# Minibinder design against an ArsR family transcriptional regulator from Thermofilum pendens

Target sequence: MEPADRLKVLEEVFPESRKSIRVLSLFLSNPHESFTKYMVEKLAAVNKAGDVLERLTSLGILCLVDENPRAYRLNTDNVLVRKLLRLLEQL

Starting binder sequence: QPPPSPEAFSAESIRSRRQARKFLREARDEFQPVRKEIEKIAKALKKSKSPSGRRKRKRLQRKAELALLRLIAALADKLEEAQ

Predicted structure:
């Protein structure tokens, strides 16, 4: 089962957080890849991902790794991120 | 590459979509205060319409996402504990 598919259950349980879960699922499924806002919106099937990306970066879940355009990657040094990756391995 | 373990088998039994939904719902109820906080913030976000609401809304969204992340991490810990 793909890691992104495993997180679909969280969307069903927490529908009020669907956009954030979809964006997070993309990065957790691709922990070493970088994505721009445009790529995130296409690949995670969400609209207007800018605010979610900046919030996750301010929380230390993502890292900004490029500018012009801004590109983000999962912060694999973060304790919460490591716990989330372990969850996907178990699901 | 470690060999298969009893924990891996137990984790697989939880991986079924129906069982995973049930587990997460039960754990969600256990973490009811965090769930209530997320719902309260979501309601506040719907009602925010002031010119200064953008800054408050961003702060509320940040708090909601952190609460969600902490809840998910706690669920991961319970999954490991159940093995």
């Amino acid at each position: 089962m793909e890691p992104a598919d495993r997180l679909k259950v969280l969307e069903e349980v927490f529908p009020e957080s669907r956009k954030s879960i979809r964006v997070l699922s993309l990065f957790l499924s691709n922990p070493h890849e970088s994505f721009t806002k445009y790529m995130v919106e296409k690949l995670a099937a969400v609209n207007k991902a800018g605010d979610v990306l900046e919030r996750l970066t301010s929380l230390g879940i993502l890292c900004l790794v490029d500018e012009n355009p801004r590109a983000y990657r999962l912060n694999t040094d973060n304790v919460l991120v490591r716990k989330l990756l372990r969850l996907l391995e178990q699901l | 590459q470690p060999p298969p373990s009893p924990e891996a088998f137990s984790a697989e039994s939880i991986r079924s979509r129906r069982q995973a939904r049930k587990f997460l719902r039960e754990a969600r109820d256990e973490f009811q205060p965090v769930r209530k906080e997320i719902e309260k913030i979501a309601k506040a976000l719907k009602k925010s319409k002031s010119p200064s609401g953008r800054r408050k809304r961003k702060r509320l969204q940040r708090k909601a996402e952190l609460a969600l992340l902490r809840l998910i991490a706690a669920l991961a810990d319970k999954l490991e504990e159940a093995q």

All structures and outcomes here are computed, so "better" and "worse" describe predictions, not measured affinities.

## Design 1: L66F/L68S

L66F/L68S is predicted to bind worse than the starting binder, which remains the reference. In the binder's second helix, one leucine becomes aromatic and another becomes small and polar. Neither sequence docks in a reliable position, so contacts cannot explain the difference.

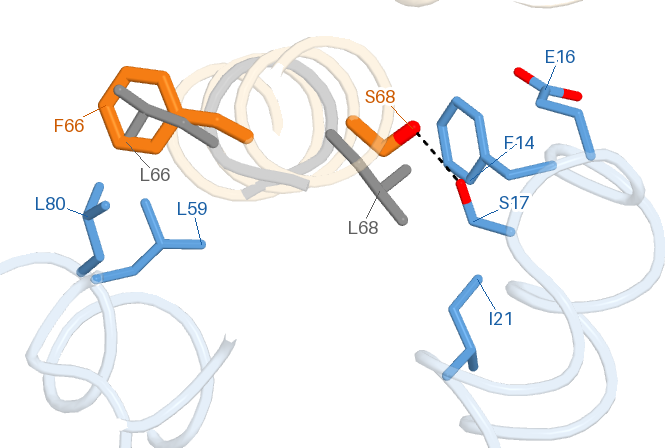
L66F and L68S near target F14, I21, L59 and L80, with old side chains in gray, new ones in orange and target residues in blue. Here and below, any dashes link polar atoms that lie close in one sampled model; a bond that most other predictions lack is treated as absent in the text.

## Design 2: L24R/L69Y

L24R/L69Y is expected to hurt binding and is not kept. It puts a positive charge in the first helix and a bulky phenol ring in the second, both in place of leucine. The binder's placement is still uncertain, and the two effects cannot be separated.

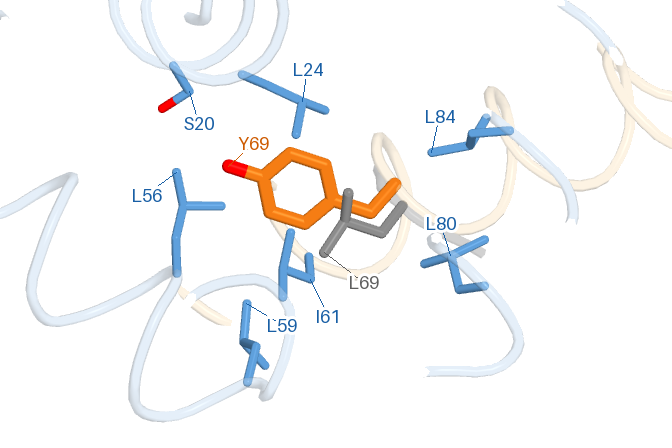
L69Y with target L24, L56, L59, I61 and L80.

## Design 3: L69I

With L69I alone, computed binding goes up sharply, and this becomes the reference. The binder now has a well-defined position, with its I69 resting against target I61 and L80. Isoleucine is as large and nonpolar as leucine but branches closer to the backbone, so the gain probably reflects a better shape for this hydrophobic patch.

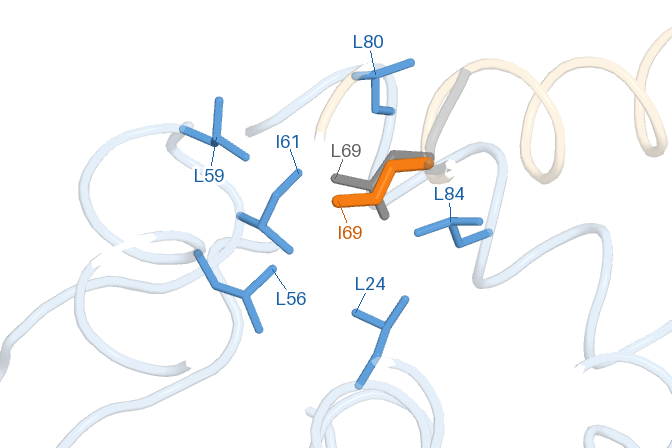
L69I among target L56, L59, I61, L80 and L84.

## Design 4: L24R/L68A

L24R/L68A is predicted to bind far worse, and design 3 stays the reference. Before the replacements, binder L24 lies against target L10, V13 and F14, and binder L68 also meets F14. Afterwards the model cannot place the binder reliably. Arginine brings charge to a nonpolar surface while alanine removes bulk beside it, and either could be responsible.

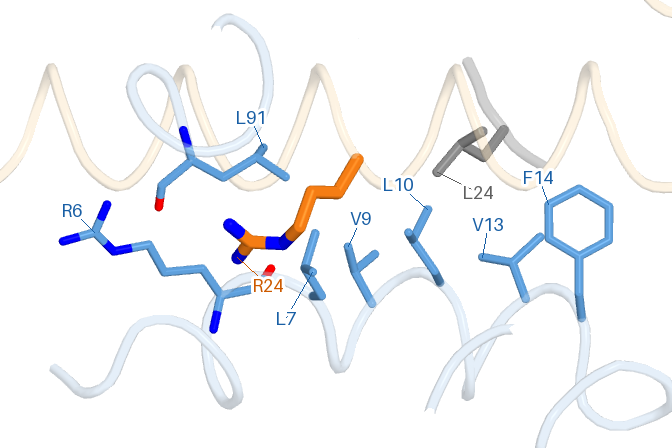
L24R laid onto the earlier design's pose, near target V9, L10, V13 and F14.

## Design 5: A8R/R21K

A8R/R21K, both in the first helix, is inferior by the score and is dropped. Position 8 has no lasting target contact with either side chain. Binder K21 keeps arginine's contact with target V9 and its salt bridge to E12, and also packs against E12.

Elsewhere, binder S13 loses its hydrogen bond to the backbone of target L91, and binder L24 and L75 lose target F14 and L87, respectively. The cost may lie in these shifts, although binder E80 gains contact with target Q90.

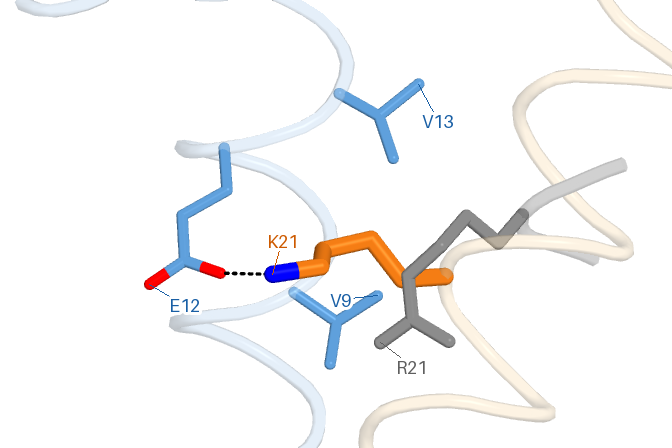
R21K beside target V9, E12 and V13.

## Design 6: S5A/L24I

Computed binding is about level with S5A/L24I, so the reference stands. Position 5 lies in a loop and makes no consistent target contact. Binder I24 touches target V9, whereas leucine reached L10, V13 and F14. The salt bridge to target E12 passes from binder R21 to R25. This region seems able to rearrange around another nonpolar side chain at little net cost.

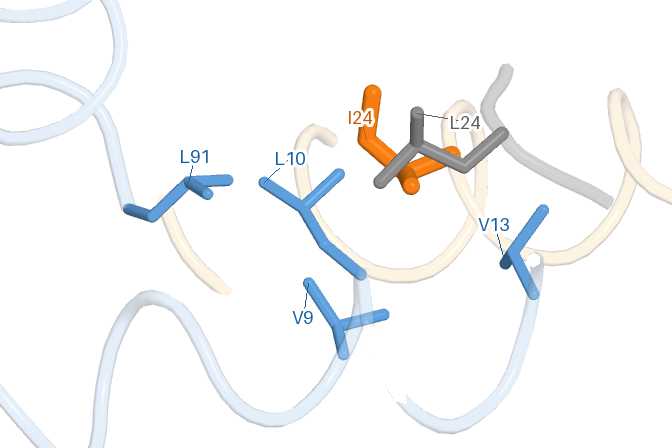
L24I near target V9, L10 and V13, with the old binder laid onto the new pose.

## Design 7: K58F/L75I

K58F/L75I is predicted to improve binding and becomes the reference. Binder K58 formed a salt bridge with target E54, while F58 lies across D51, E54 and R55. Charged residues have nonpolar stems, and a flat ring covering them may be worth more than an exposed ion pair.

Further along the second helix, binder I75 gives up leucine's contact with target L87 and only grazes F14. Binder Q61 also gains a hydrogen bond to target R55. The ring is a plausible source of the gain, but neither replacement is tested alone.

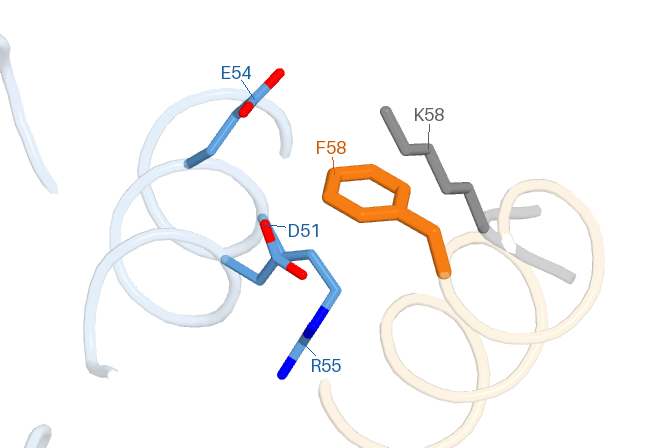
K58F with target D51, E54 and R55.

## Design 8: R62T/Q83A

R62T/Q83A is predicted to impair binding and is set aside. Binder R62, in the second helix, packs against target R55 and L59 and hydrogen-bonds to both the side chain and backbone of S58. The shorter threonine keeps the packing but not the bonds. In the binder's terminal loop, A83 loses glutamine's faint contact with target Q90. The missing bonds are the likelier cause, though the pair leaves this open.

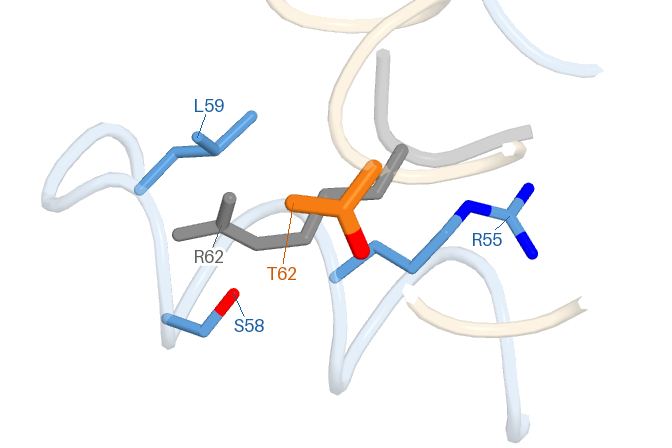
R62T beside target R55, S58 and L59.

## Design 9: E65D/L71I

E65D/L71I is about even by the score and is not carried forward. Binder D65 preserves glutamate's hydrogen bond to target S20 and its salt bridge with R55, while its packing moves from those residues to L56. Binder I71 meets target F14 just as leucine did. Both replacements retain their chemistry and main partners, which may explain the tie despite some reshuffling along the first helix.

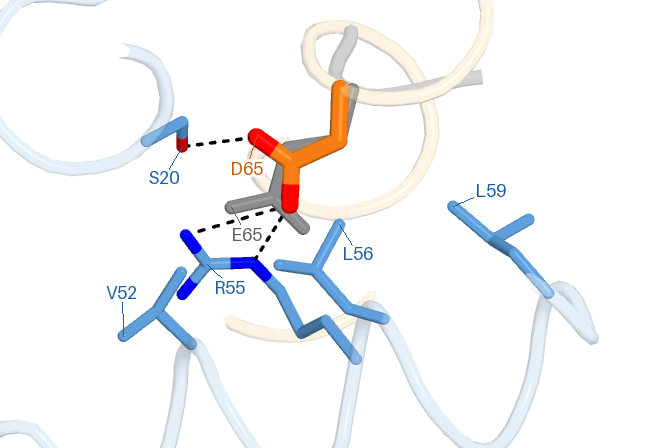
E65D with target S20, R55 and L56.

## Design 10: A42R

A42R leaves predicted binding essentially unchanged, and design 7 remains the reference. Like alanine, this first-helix arginine touches target E16, and it adds a hydrogen bond to that residue's backbone. Binder E39 also no longer sits close to the like charge of E16. These changes look favorable but bring no clear gain, perhaps because the target loop is exposed to competing water.

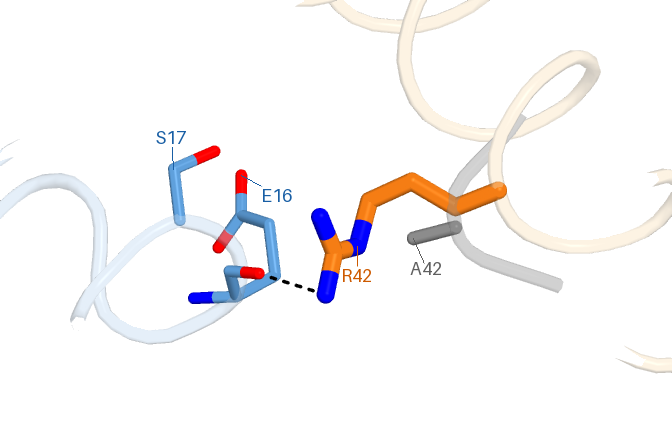
A42R next to target E16 and S17.

## Design 11: Q61P/I69M

Computed binding goes down steeply with Q61P/I69M, and the pair is rejected. In the reference, binder Q61 packs against and hydrogen-bonds to target R55, while binder I69 nestles among target L24, I61 and L80. The variant has no dependable docking position. Proline may disrupt the second helix, and flexible methionine may fit the patch less snugly than isoleucine. Their shares of the loss are unknown.

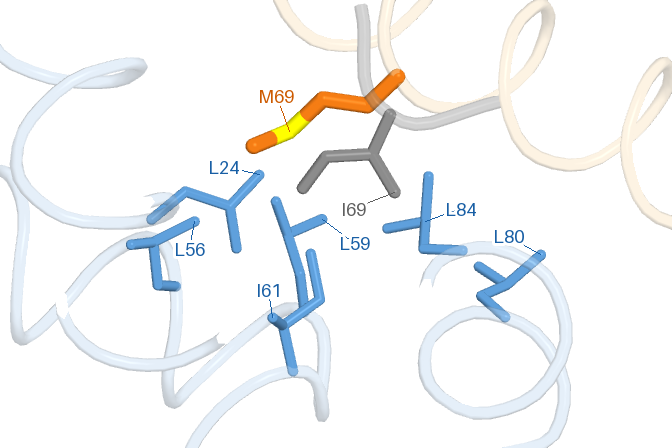
I69M among target L24, L59, I61 and L80.

## Design 12: A42M/L66Q

A42M/L66Q is predicted to bind much worse and is discarded. Binder M42 lacks alanine's contact with target E16, while binder Q66 still touches target L59, as leucine did. So small a change in contacts does not explain the size of the loss. One possibility is that glutamine's polar amide is poorly suited to lying against a leucine.

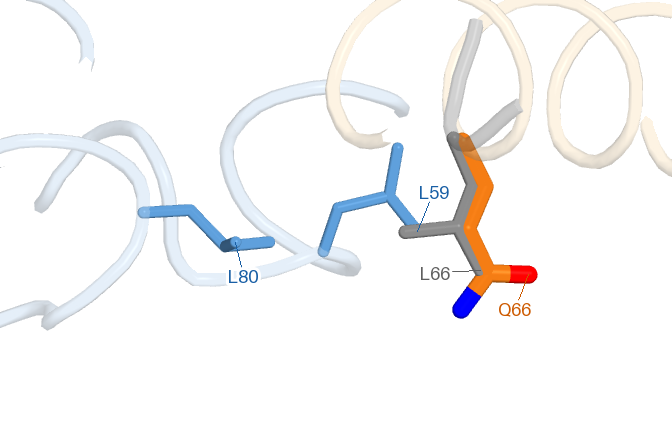
L66Q near target L59 and L80.

## Design 13: L66F/I72Q

L66F/I72Q is expected to hurt binding severely, so the reference is unchanged. Binder L66 had rested on target L59, and binder I72 on target F14 and L84. With the replacements, the model no longer settles on a binding position. Glutamine may leave polar atoms unpaired between hydrophobic residues, and phenylalanine may crowd its site. L66F also appears in design 1, but never on its own.

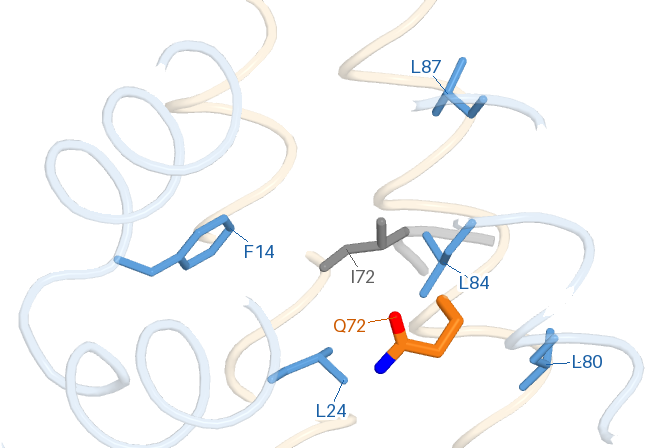
I72Q with target F14, L80, L84 and L87.

## Design 14: S16N/A76S

S16N/A76S is predicted to bind better and becomes the reference. In the first helix, binder S16 only brushed target M1, whereas N16 hydrogen-bonds to the backbone of target Q90. In the second, binder A76 touched target K83 and L87. Serine keeps L87 and forms hydrogen bonds with Q90, through the backbone as well as the side chain.

Both helices now hold the end of the target with small polar groups, which plausibly explains the gain, though neither replacement can be credited alone. Nearby, binder A73 gains contact with target L84.

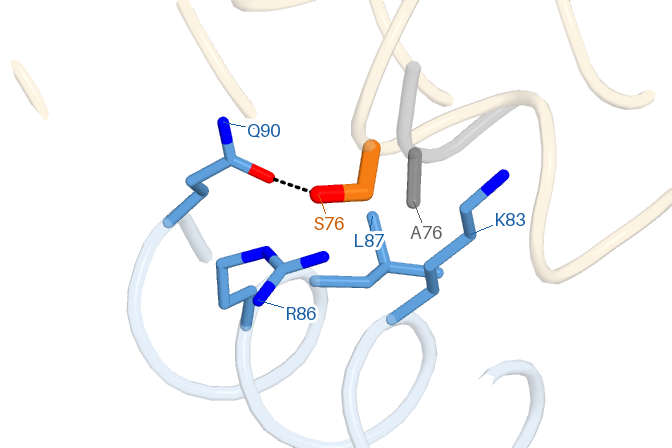
A76S beside target K83, L87 and Q90.

## Design 15: G53T

G53T is inferior by the score and is not adopted. Neither residue at this second-helix position keeps contact with the target. Elsewhere, binder A73 and I75 lose target L84 and L87, respectively, while binder R28, F58 and R62 gain contacts. The cause is unclear, but a branched side chain in place of glycine could alter the helix and shift the binder.

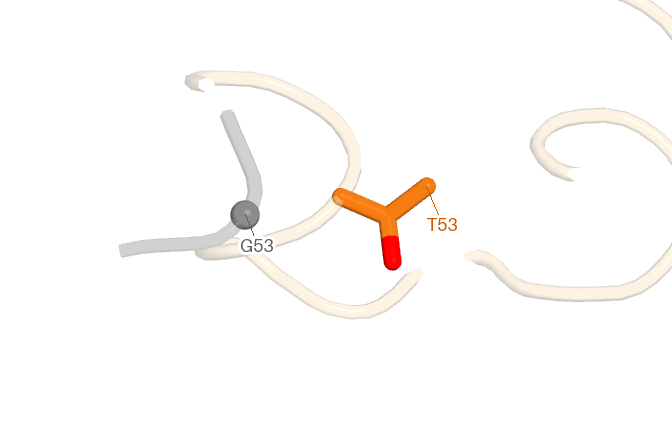
G53T, with no target residue close enough to be drawn.

## Design 16: R62S

R62S is predicted to impair binding, leaving design 14 as the reference. Binder S62 still touches target L59 but loses arginine's packing against R55 and its hydrogen bond to S58. This single replacement agrees with design 8: neither short hydroxyl side chain bonds to S58, which suggests that arginine's reach matters here.

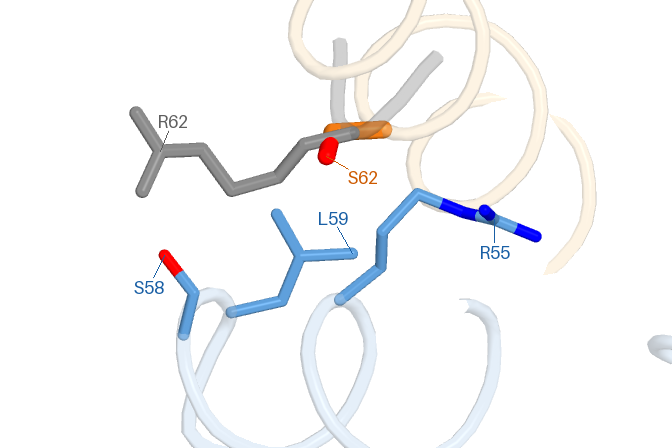
R62S near target R55, S58 and L59.

## The final design

Design 14 is the best overall and is predicted to bind far better than the start, with a confidently modelled interface. It carries S16N, K58F, L69I, L75I and A76S.

Final binder sequence: QPPPSPEAFSAESIRNRRQARKFLREARDEFQPVRKEIEKIAKALKKSKSPSGRRKRFRLQRKAELALIRLIAAISDKLEEAQ

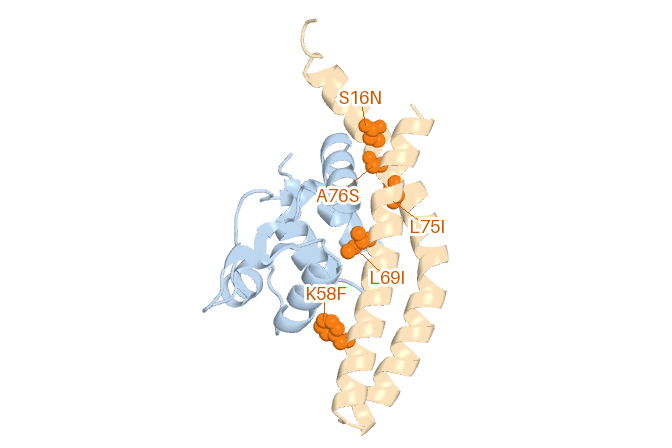
The final complex, with the target in pale blue, the binder in pale orange and side chains that differ from the start as orange spheres.

## What the predictions favor

The predictions favor a hydrophobic center. Isoleucine at binder position 69, against target I61 and L80, has the clearest support. Around it, binder L66 covers target L59, I72 meets target L10, F14 and L84, L68 meets target F14 and I21, and L24 lies on target V9, L10 and V13. Support for these four comes only from paired replacements, and isoleucine appears tolerated at 24.

Around target R55, the favored binder has phenylalanine at 58, glutamine at 61, an acidic residue at 65 and a long arginine at 62 that reaches target S58. At target Q90, it offers small hydrogen-bonding side chains, N16 and S76. Binder R21 and D77 add salt bridges to target E12 and K83.

The changes to avoid are polar, charged or much smaller side chains in the hydrophobic center, proline within the second helix, short side chains at 62 and threonine in place of G53. An extra hydrogen bond to target E16 offers no clear predicted benefit.